The target is the probable Fe(2+)-trafficking protein from Gammaproteobacteria, and the binder is a 78-residue minibinder.

Target sequence: MSRMVFCKKLQKELPALAFQTWPGELGKRVFENISAEAWGQWVNHQTMLINEYRLNPMEQKSKDLIISEMEKFLFGEGSEPPADFVPEGDPNDPLSQEY

Starting binder sequence: DDDDEDDELALRYAREKFEIAEELFEKNGDDENLAEEIRELMEILKELIKKVDDEEVLEDIFLALFFLESLLKKIAKQ

Backbone model:
């Protein structure tokens, strides 16, 4: 096989994707950091999401959901929500932010 | 009369056909004629990916391909 990458999802060096499988900056990040094996796992997961939620590709919210889930599934970076996900009115979280 | 304008029109055509196919699938259930139409749309979309430079259009095309593939799987399951 041709190119190898250190797959951030599977945490080892594996055969890379032969071409960019998603457009834009996210697609470039996937192409550079995600193995073909991990992408295949995502494709299976995405198919389940589409079927379970009956996503409509003509709707922007469907596209937004897929992109968000791709980032979480492949990179885990969305697994820790932004600080604004930190609970509104949570009295037990004064130390996570100076606020 | 530019090639870019033709690409955008072809994408719009494919999206409209995809919406029609999805509606027909929901009304009629699985149908062999519908599966053939879905395969044709996927071929159009795959060719468009090679020509389109607009990132938002590309995202729409990739997402449409995933939905069409999902519909094909439902039909094949019958």
């Amino acid at each position: 096989m041709s190119r190898m990458v250190f797959c951030k999802k599977l945490q080892k060096e594996l055969p890379a994707l032969a071409f960019q499988t998603w457009p834009g900056e996210l697609g470039k990040r996937v192409f550079e950091n995600i193995s073909a094996e991990a992408w295949g796992q995502w494709v299976n997961h995405q198919t389940m999401l589409i079927n379970e939620y009956r996503l409509n590709p003509m709707e922007q919210k469907s596209k937004d959901l897929i992109i968000s889930e791709m980032e979480k599934f492949l990179f885990g970076e969305g697994s820790e929500p932004p600080a604004d996900f930190v609970p509104e009115g949570d009295p037990n979280d004064p130390l996570s932010q100076e606020y | 009369d530019d090639d870019d304008e033709d690409d955008e029109l072809a994408l719009r055509y494919a999206r409209e056909k995809f919406e029609i196919a999805e509606e027909l699938f929901e009304k009629n259930g699985d149908d062999e004629n519908l599966a053939e139409e879905i395969r044709e749309l996927m071929e159009i979309l795959k060719e468009l990916i090679k020509k389109v430079d607009d990132e938002e259009v590309l995202e729409d095309i990739f997402l449409a391909l995933f939905f069409l593939e999902s519909l094909l799987k439902k039909i094949a399951k019958q």

Every structure, contact and outcome below is computed by a prediction model, not measured, and may not reflect real binding.

## Round 1: R15V

The first replacement is on the binder's helix 1, where R15 lies against the target's M58. Valine swaps a long, charged side chain for a short, greasy one.

Predicted affinity is about the same, so the starting design remains the working design. V15 still touches M58, and S70 on helix 3 picks up a contact with the target's T47. The likely reading is that M58, itself hydrophobic, accepts either the carbon-rich part of arginine or a small aliphatic group.

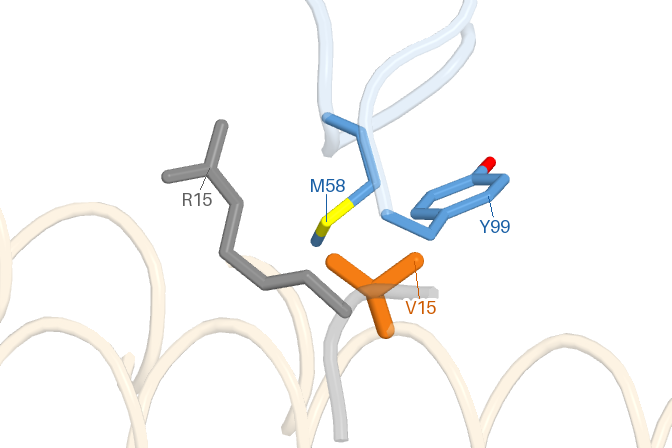
R15V beside the target's M58 and Y99, with the old side chain in gray, the new one in orange and the target's residues in blue. Only one of the repeated predictions is pictured each time, with dashes for its possible hydrogen bonds; a bond that most other predictions lack is treated as absent in the text.

## Round 2: R15P, L58I and F62H

Three replacements arrive together. R15 touches M58 as before. On helix 3, L58 rests on the target's P23, and F62 covers T21, W22 and P23.

The combination is predicted to be severely damaging, and the working design is unchanged. The model does not place the three new side chains with confidence, so their contacts cannot be read. Proline tends to disrupt helices, and histidine is more polar than phenylalanine. Either could contribute, but the trio cannot be separated.

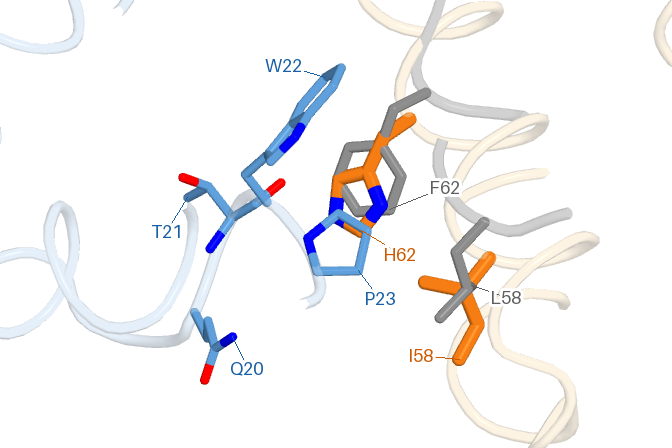
F62H and L58I near the target's Q20, T21, W22 and P23.

## Round 3: E5I, F62Y and S70N

E5 sits in a loop and has no steady contact with the target. F62 covers T21, W22 and P23, while S70, further along helix 3, has no steady contact in the working design. The replacements are isoleucine, tyrosine and asparagine.

This set comes out ahead in the prediction, and all three changes are carried forward. Y62 keeps the same three target neighbors, N70 makes light contact with T47 and I50, and I5 still touches nothing steadily. Tyrosine probably suits its spot because it stays aromatic while adding a polar group, though the gain belongs to the set.

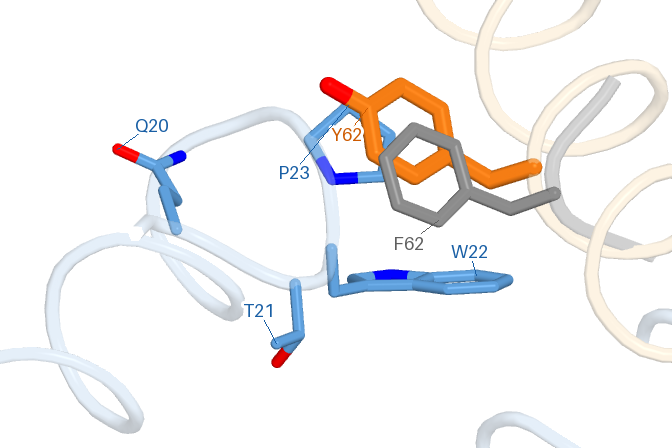
F62Y near the target's Q20, T21, W22 and P23.

## Round 4: E56G and L58F

Both replacements are on helix 3. E56 makes a hydrogen bond to the target's K63 through its backbone, and L58 rests on P23.

Predicted affinity is lower, so neither change is kept. Yet the contacts hold: G56 retains the backbone hydrogen bond, F58 still meets P23, and Y62 even gains a hydrogen bond to the backbone of T21. The contacts therefore do not explain the loss. Glycine's tendency to loosen helices is one possible factor.

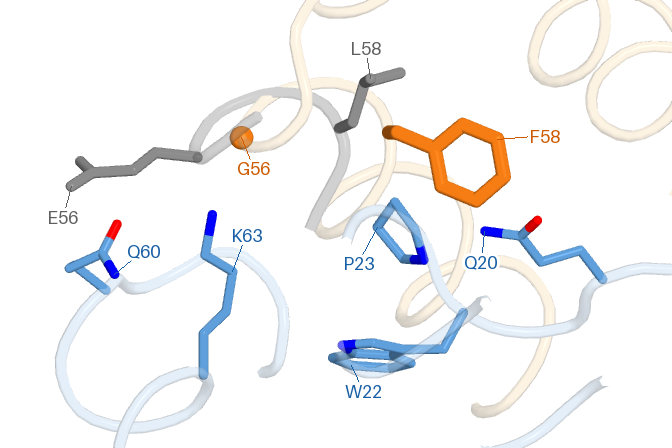
L58F and E56G near the target's Q20, W22, P23, Q60 and K63.

## Round 5: K74H

K74, near the end of helix 3, forms a hydrogen bond with the target's N51. Histidine is shorter and less strongly charged.

The prediction hardly moves, and K74 stays in the working design. H74 has no steady target contact, and F66 loses its touch on T47. The hydrogen bond to N51 apparently contributes little to the predicted affinity.

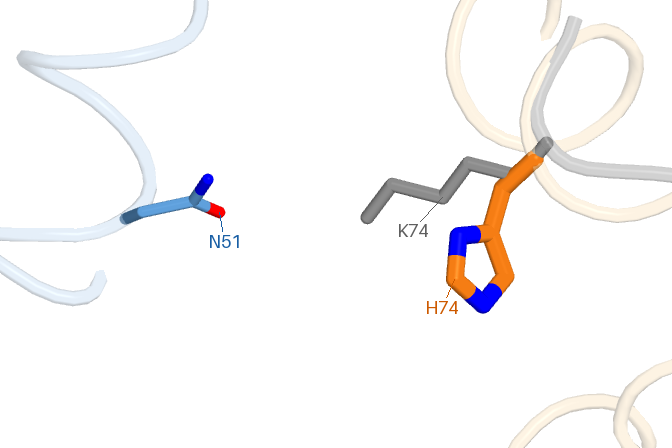
K74H near the target's N51.

## Round 6: A64L

A64 is a small helix 3 residue that only grazes the target's P57. Leucine extends the hydrophobic side chain.

Predicted affinity is higher, and L64 joins the working design. It now sits firmly against P57, and E19 on helix 1 gains contact with M58. A few contacts elsewhere thin out, including those of D60 with K63 and L63 with W22. Since this replacement was made alone, the gain is its own, probably because a larger nonpolar group covers more of the proline.

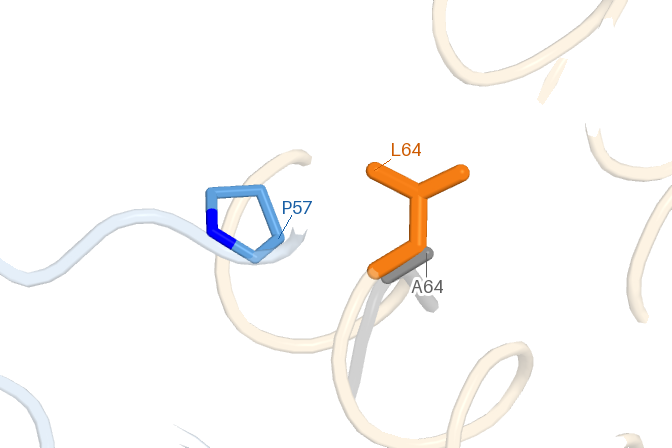
A64L near the target's P57.

## Round 7: R15E, F67W and K74Y

R15 touches M58 and now also forms a hydrogen bond to the backbone of P57. F67, on helix 3, lies among I50, L55, N56 and P57. K74 is only lightly in contact with N51.

Together these replacements are predicted to be severely damaging, and the working design stands. E15 keeps M58 but loses the hydrogen bond, W67 keeps all four neighbors, and Y74 has no steady contact. Nearby, E59 loses its packing against K63 and L64 its contact with P57. Tryptophan's extra bulk may disturb a spot that phenylalanine already fills, but no single change can be blamed.

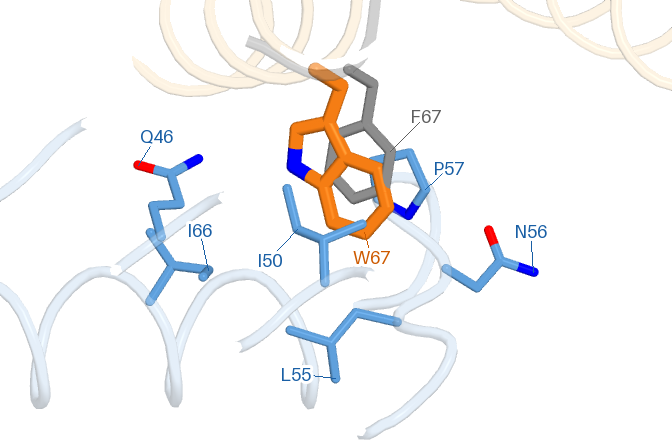
F67W near the target's Q46, I50, L55, N56, P57 and I66.

## Round 8: E55V, F66R and N70F

All three positions are on helix 3. E55 lies against the target's G24, F66 touches W22, W39 and Q46, and N70 lightly meets T47, I50 and N51.

The set is predicted to be tolerated, with no real change, and the working design stays as it is. V55 makes only slight contact with P23 and G24, R66 keeps Q46 alone, and F70 sits more firmly on T47 and N51. Gains and losses may offset each other here.

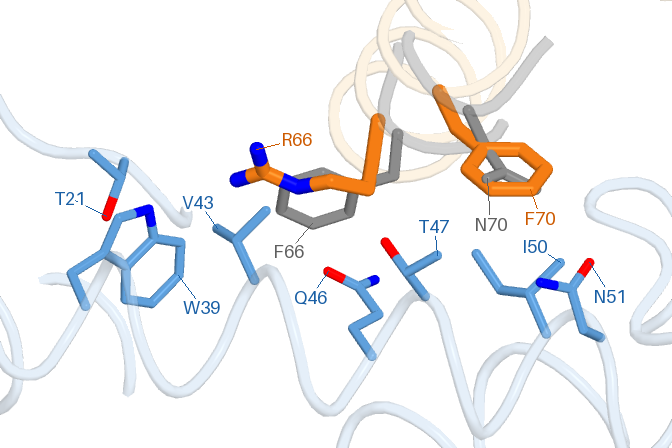
F66R and N70F near the target's T21, W39, V43, Q46, T47, I50 and N51.

## Round 9: E55Q

This round returns to E55, beside G24, and replaces it with glutamine: similar in size, but without the charge.

Predicted affinity is level with the working design, which keeps its glutamate. Q55 shifts its contact from G24 to P23. The negative charge seems to matter little here, where neither of these target neighbors is charged.

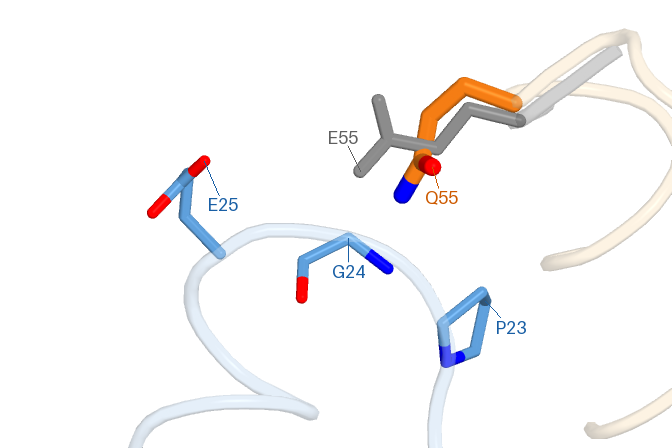
E55Q near the target's P23, G24 and E25.

## Round 10: K74Q

K74, with its light contact to N51, is replaced by glutamine, which is neutral but still polar.

Again the prediction sees no clear difference, and K74 remains. Q74 has no steady target contact. As with histidine, little seems to depend on this side chain.

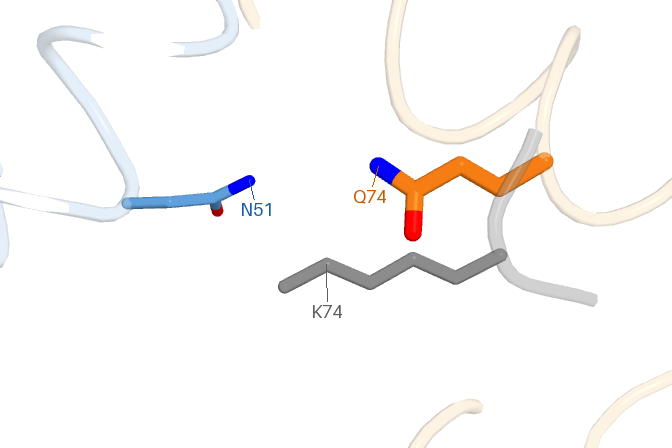
K74Q near the target's N51.

## Round 11: F66T

F66 touches W22, W39 and Q46. Threonine is much smaller and partly polar.

The replacement is predicted to be tolerated, and the working design keeps F66. T66 holds on to Q46 but loses both tryptophans. Those aromatic contacts probably add less than their size suggests.

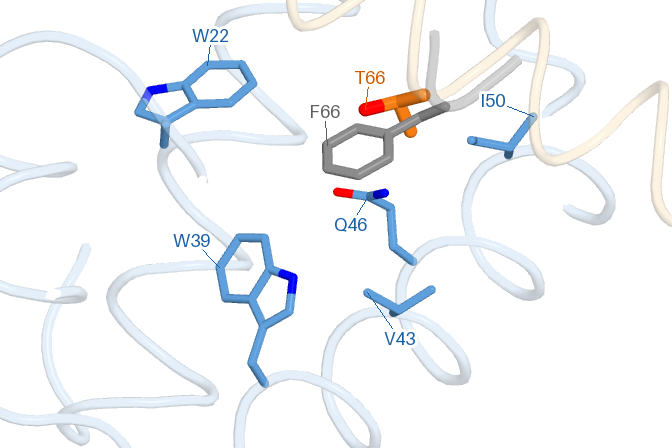
F66T near the target's W22, W39, V43, Q46 and I50.

## Round 12: L34V

L34 is on helix 2 and has no steady contact with the target. Valine is slightly smaller and equally nonpolar.

This one comes out ahead in the prediction, and V34 enters the working design. It touches the target no more than leucine did, so the contacts offer no explanation. Any effect would have to be indirect, through the binder itself.

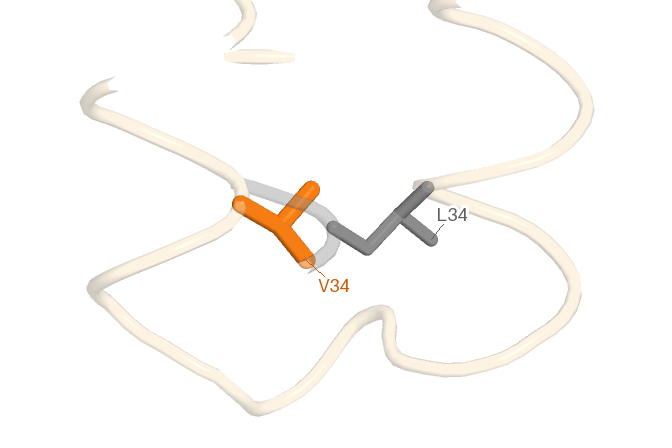
L34V on helix 2, with no target residue close enough to be drawn.

## Round 13: E59Y

E59, on helix 3, lies against W22, P23 and K63 and forms a salt bridge with K63. Tyrosine is larger, aromatic and uncharged.

The prediction is strongly against it: affinity is far lower, and E59 stays. Y59 still touches P23 and K63 but loses W22 and the salt bridge, and E56 loses its backbone hydrogen bond to K63. With a single replacement, the inference is fairly direct: a negative charge facing the target's lysine is worth more than added aromatic surface.

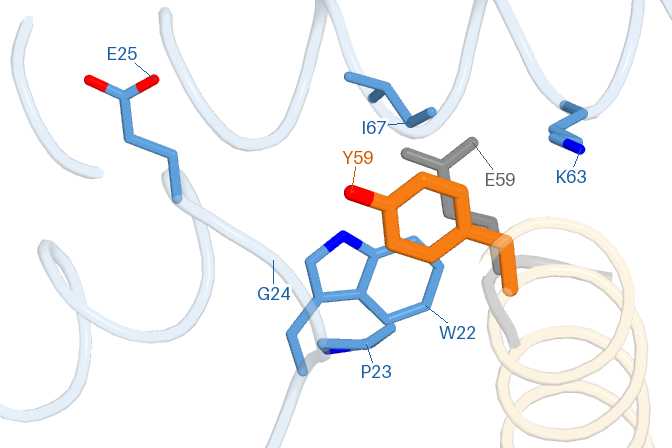
E59Y near the target's W22, P23, G24, E25, K63 and I67.

## Round 14: R15I, L58F and Y62I

R15 touches M58, L58 meets P23, and Y62 covers T21, W22 and P23. The replacements are isoleucine, phenylalanine and isoleucine.

Predicted affinity falls heavily, and the working design is unchanged. I15 and F58 keep their contacts, but I62 retains only W22. Elsewhere, E19 loses M58, L63 trades P57 for W22, and E56 loses its backbone hydrogen bond to K63. Losing the broad aromatic ring at 62 is a plausible contributor, though not an isolated one.

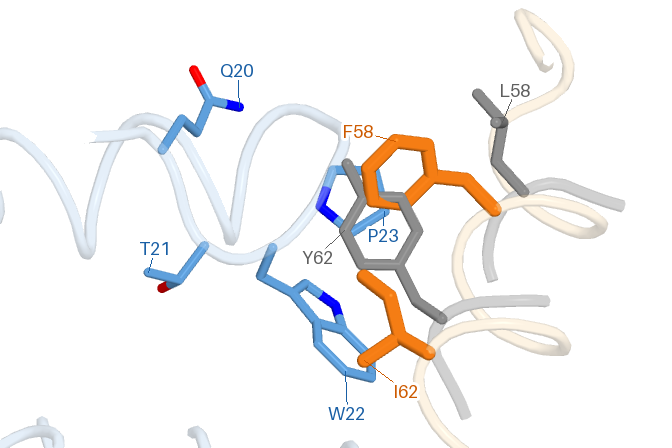
Y62I and L58F near the target's Q20, T21, W22 and P23.

## Round 15: E55Q, L63A and N70H

E55 lies against G24. L63 reaches P57, K63 and I66, and N70 makes light contact with T47, I50 and N51.

The trio is predicted to be severely damaging, so none of it is kept. Q55 forms a hydrogen bond to the backbone of G24, and H70 gains firmer contacts plus a hydrogen bond to N51. A63, however, only grazes W22 and P57, and E56 again loses its backbone hydrogen bond to K63. E55Q was neutral alone, so suspicion falls on the other two, with the shrunken side chain at 63 the likelier cause.

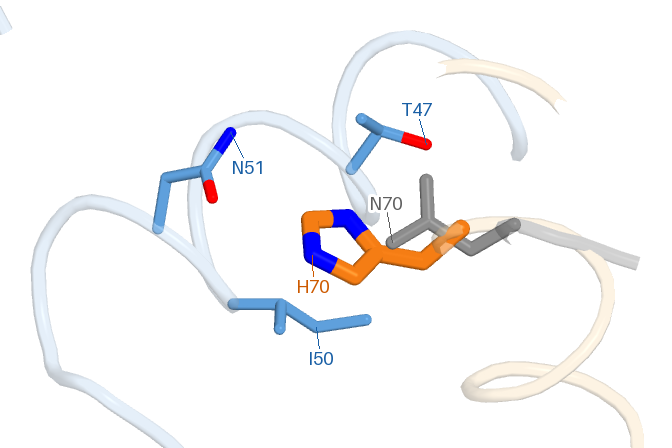
N70H near the target's T47, I50 and N51.

## Round 16: F18Y and F66I

F18, on helix 1, lies against the target's P57 and M58. F66 touches W22, W39 and Q46. Tyrosine adds a hydroxyl to the first ring, while isoleucine replaces the second with a smaller aliphatic group.

The pair is predicted to be advantageous, and both changes are carried forward. Y18 keeps its two contacts, I66 keeps W22 and Q46 but gives up W39, and L64 now reaches M58 as well as P57. That extra hydrophobic contact may help, but the two replacements cannot be credited separately.

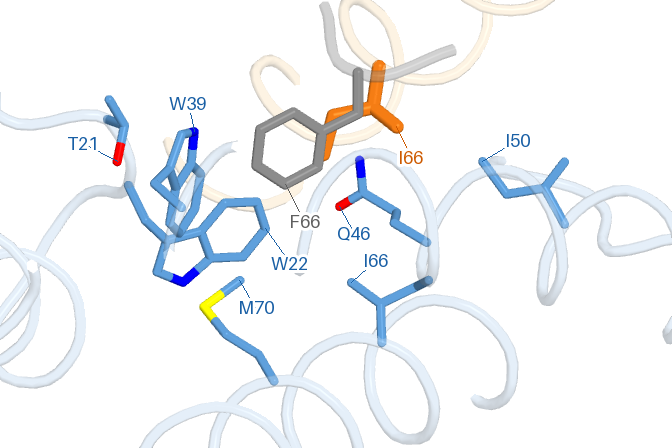
F66I near the target's T21, W22, W39, Q46, I50, I66 and M70.

## Round 17: E55K, L64M and K73S

E55 lies against G24, L64 covers P57 and M58, and K73 forms a hydrogen bond with T47. All are on helix 3.

The set comes out behind in the prediction, and the working design is retained. K55 and S73 have no steady target contact, and M64 only skims P57 and M58. Serine is probably too short to replace lysine's reach, but the loss is shared among three changes.

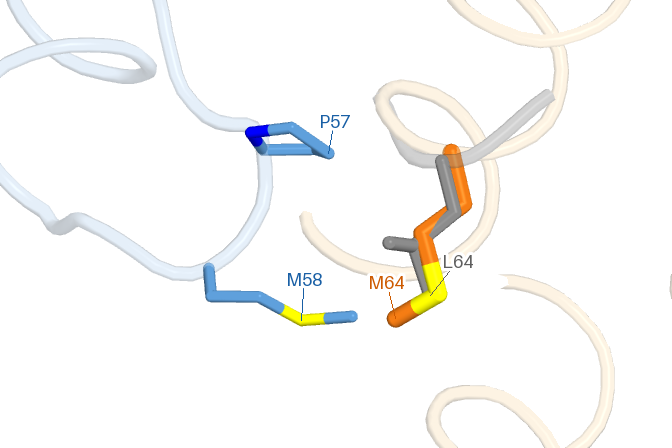
L64M near the target's P57 and M58.

## The final design

The best design is the one from round 16, with predicted affinity far higher than the start. It carries E5I, F18Y, L34V, F62Y, A64L, F66I and S70N.

Final binder sequence: DDDDIDDELALRYAREKYEIAEELFEKNGDDENVAEEIRELMEILKELIKKVDDEEVLEDIYLLLIFLENLLKKIAKQ

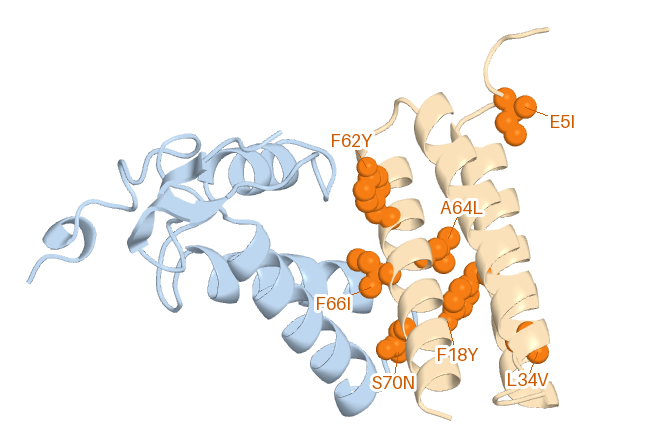
The whole final complex, with the target in pale blue, the binder in pale orange and the side chains that differ from the start as orange spheres.

## What this target wants from a binder

The predictions favor a helix that offers hydrophobic side chains to the target's W22, P23, P57 and M58, with acids facing K63.

The clearest lesson is at binder position 59. Glutamate pairs with K63, and tyrosine alone costs a great deal. D60 and E56 also form salt bridges with K63 in the final model, though neither charge was tested by itself.

Position 64 favors a sizeable aliphatic residue: leucine beats alanine on its own against P57. Position 63 probably wants leucine too, since alanine appears only in a strongly damaging set. At 62, an aromatic residue is the safer choice for T21, W22 and P23; histidine and isoleucine both appear in sets that fail badly. L58 and F67 are best left alone, as every set that changes them does worse, although neither was tested singly.

Other positions are more forgiving. At 55, glutamine is neutral alone, and at 74 so are histidine and glutamine. Position 66 accepts threonine, and isoleucine there belongs to a winning pair. Position 15 tolerates valine, but proline, glutamate and isoleucine each appear in a damaging set.

What to avoid, then, is removing the acid opposite K63, shrinking the hydrophobic contacts around P57, or giving up the aromatic ring near W22. L34V adds a caution: a replacement that never touches the target can still shift the prediction, for reasons the contacts do not show.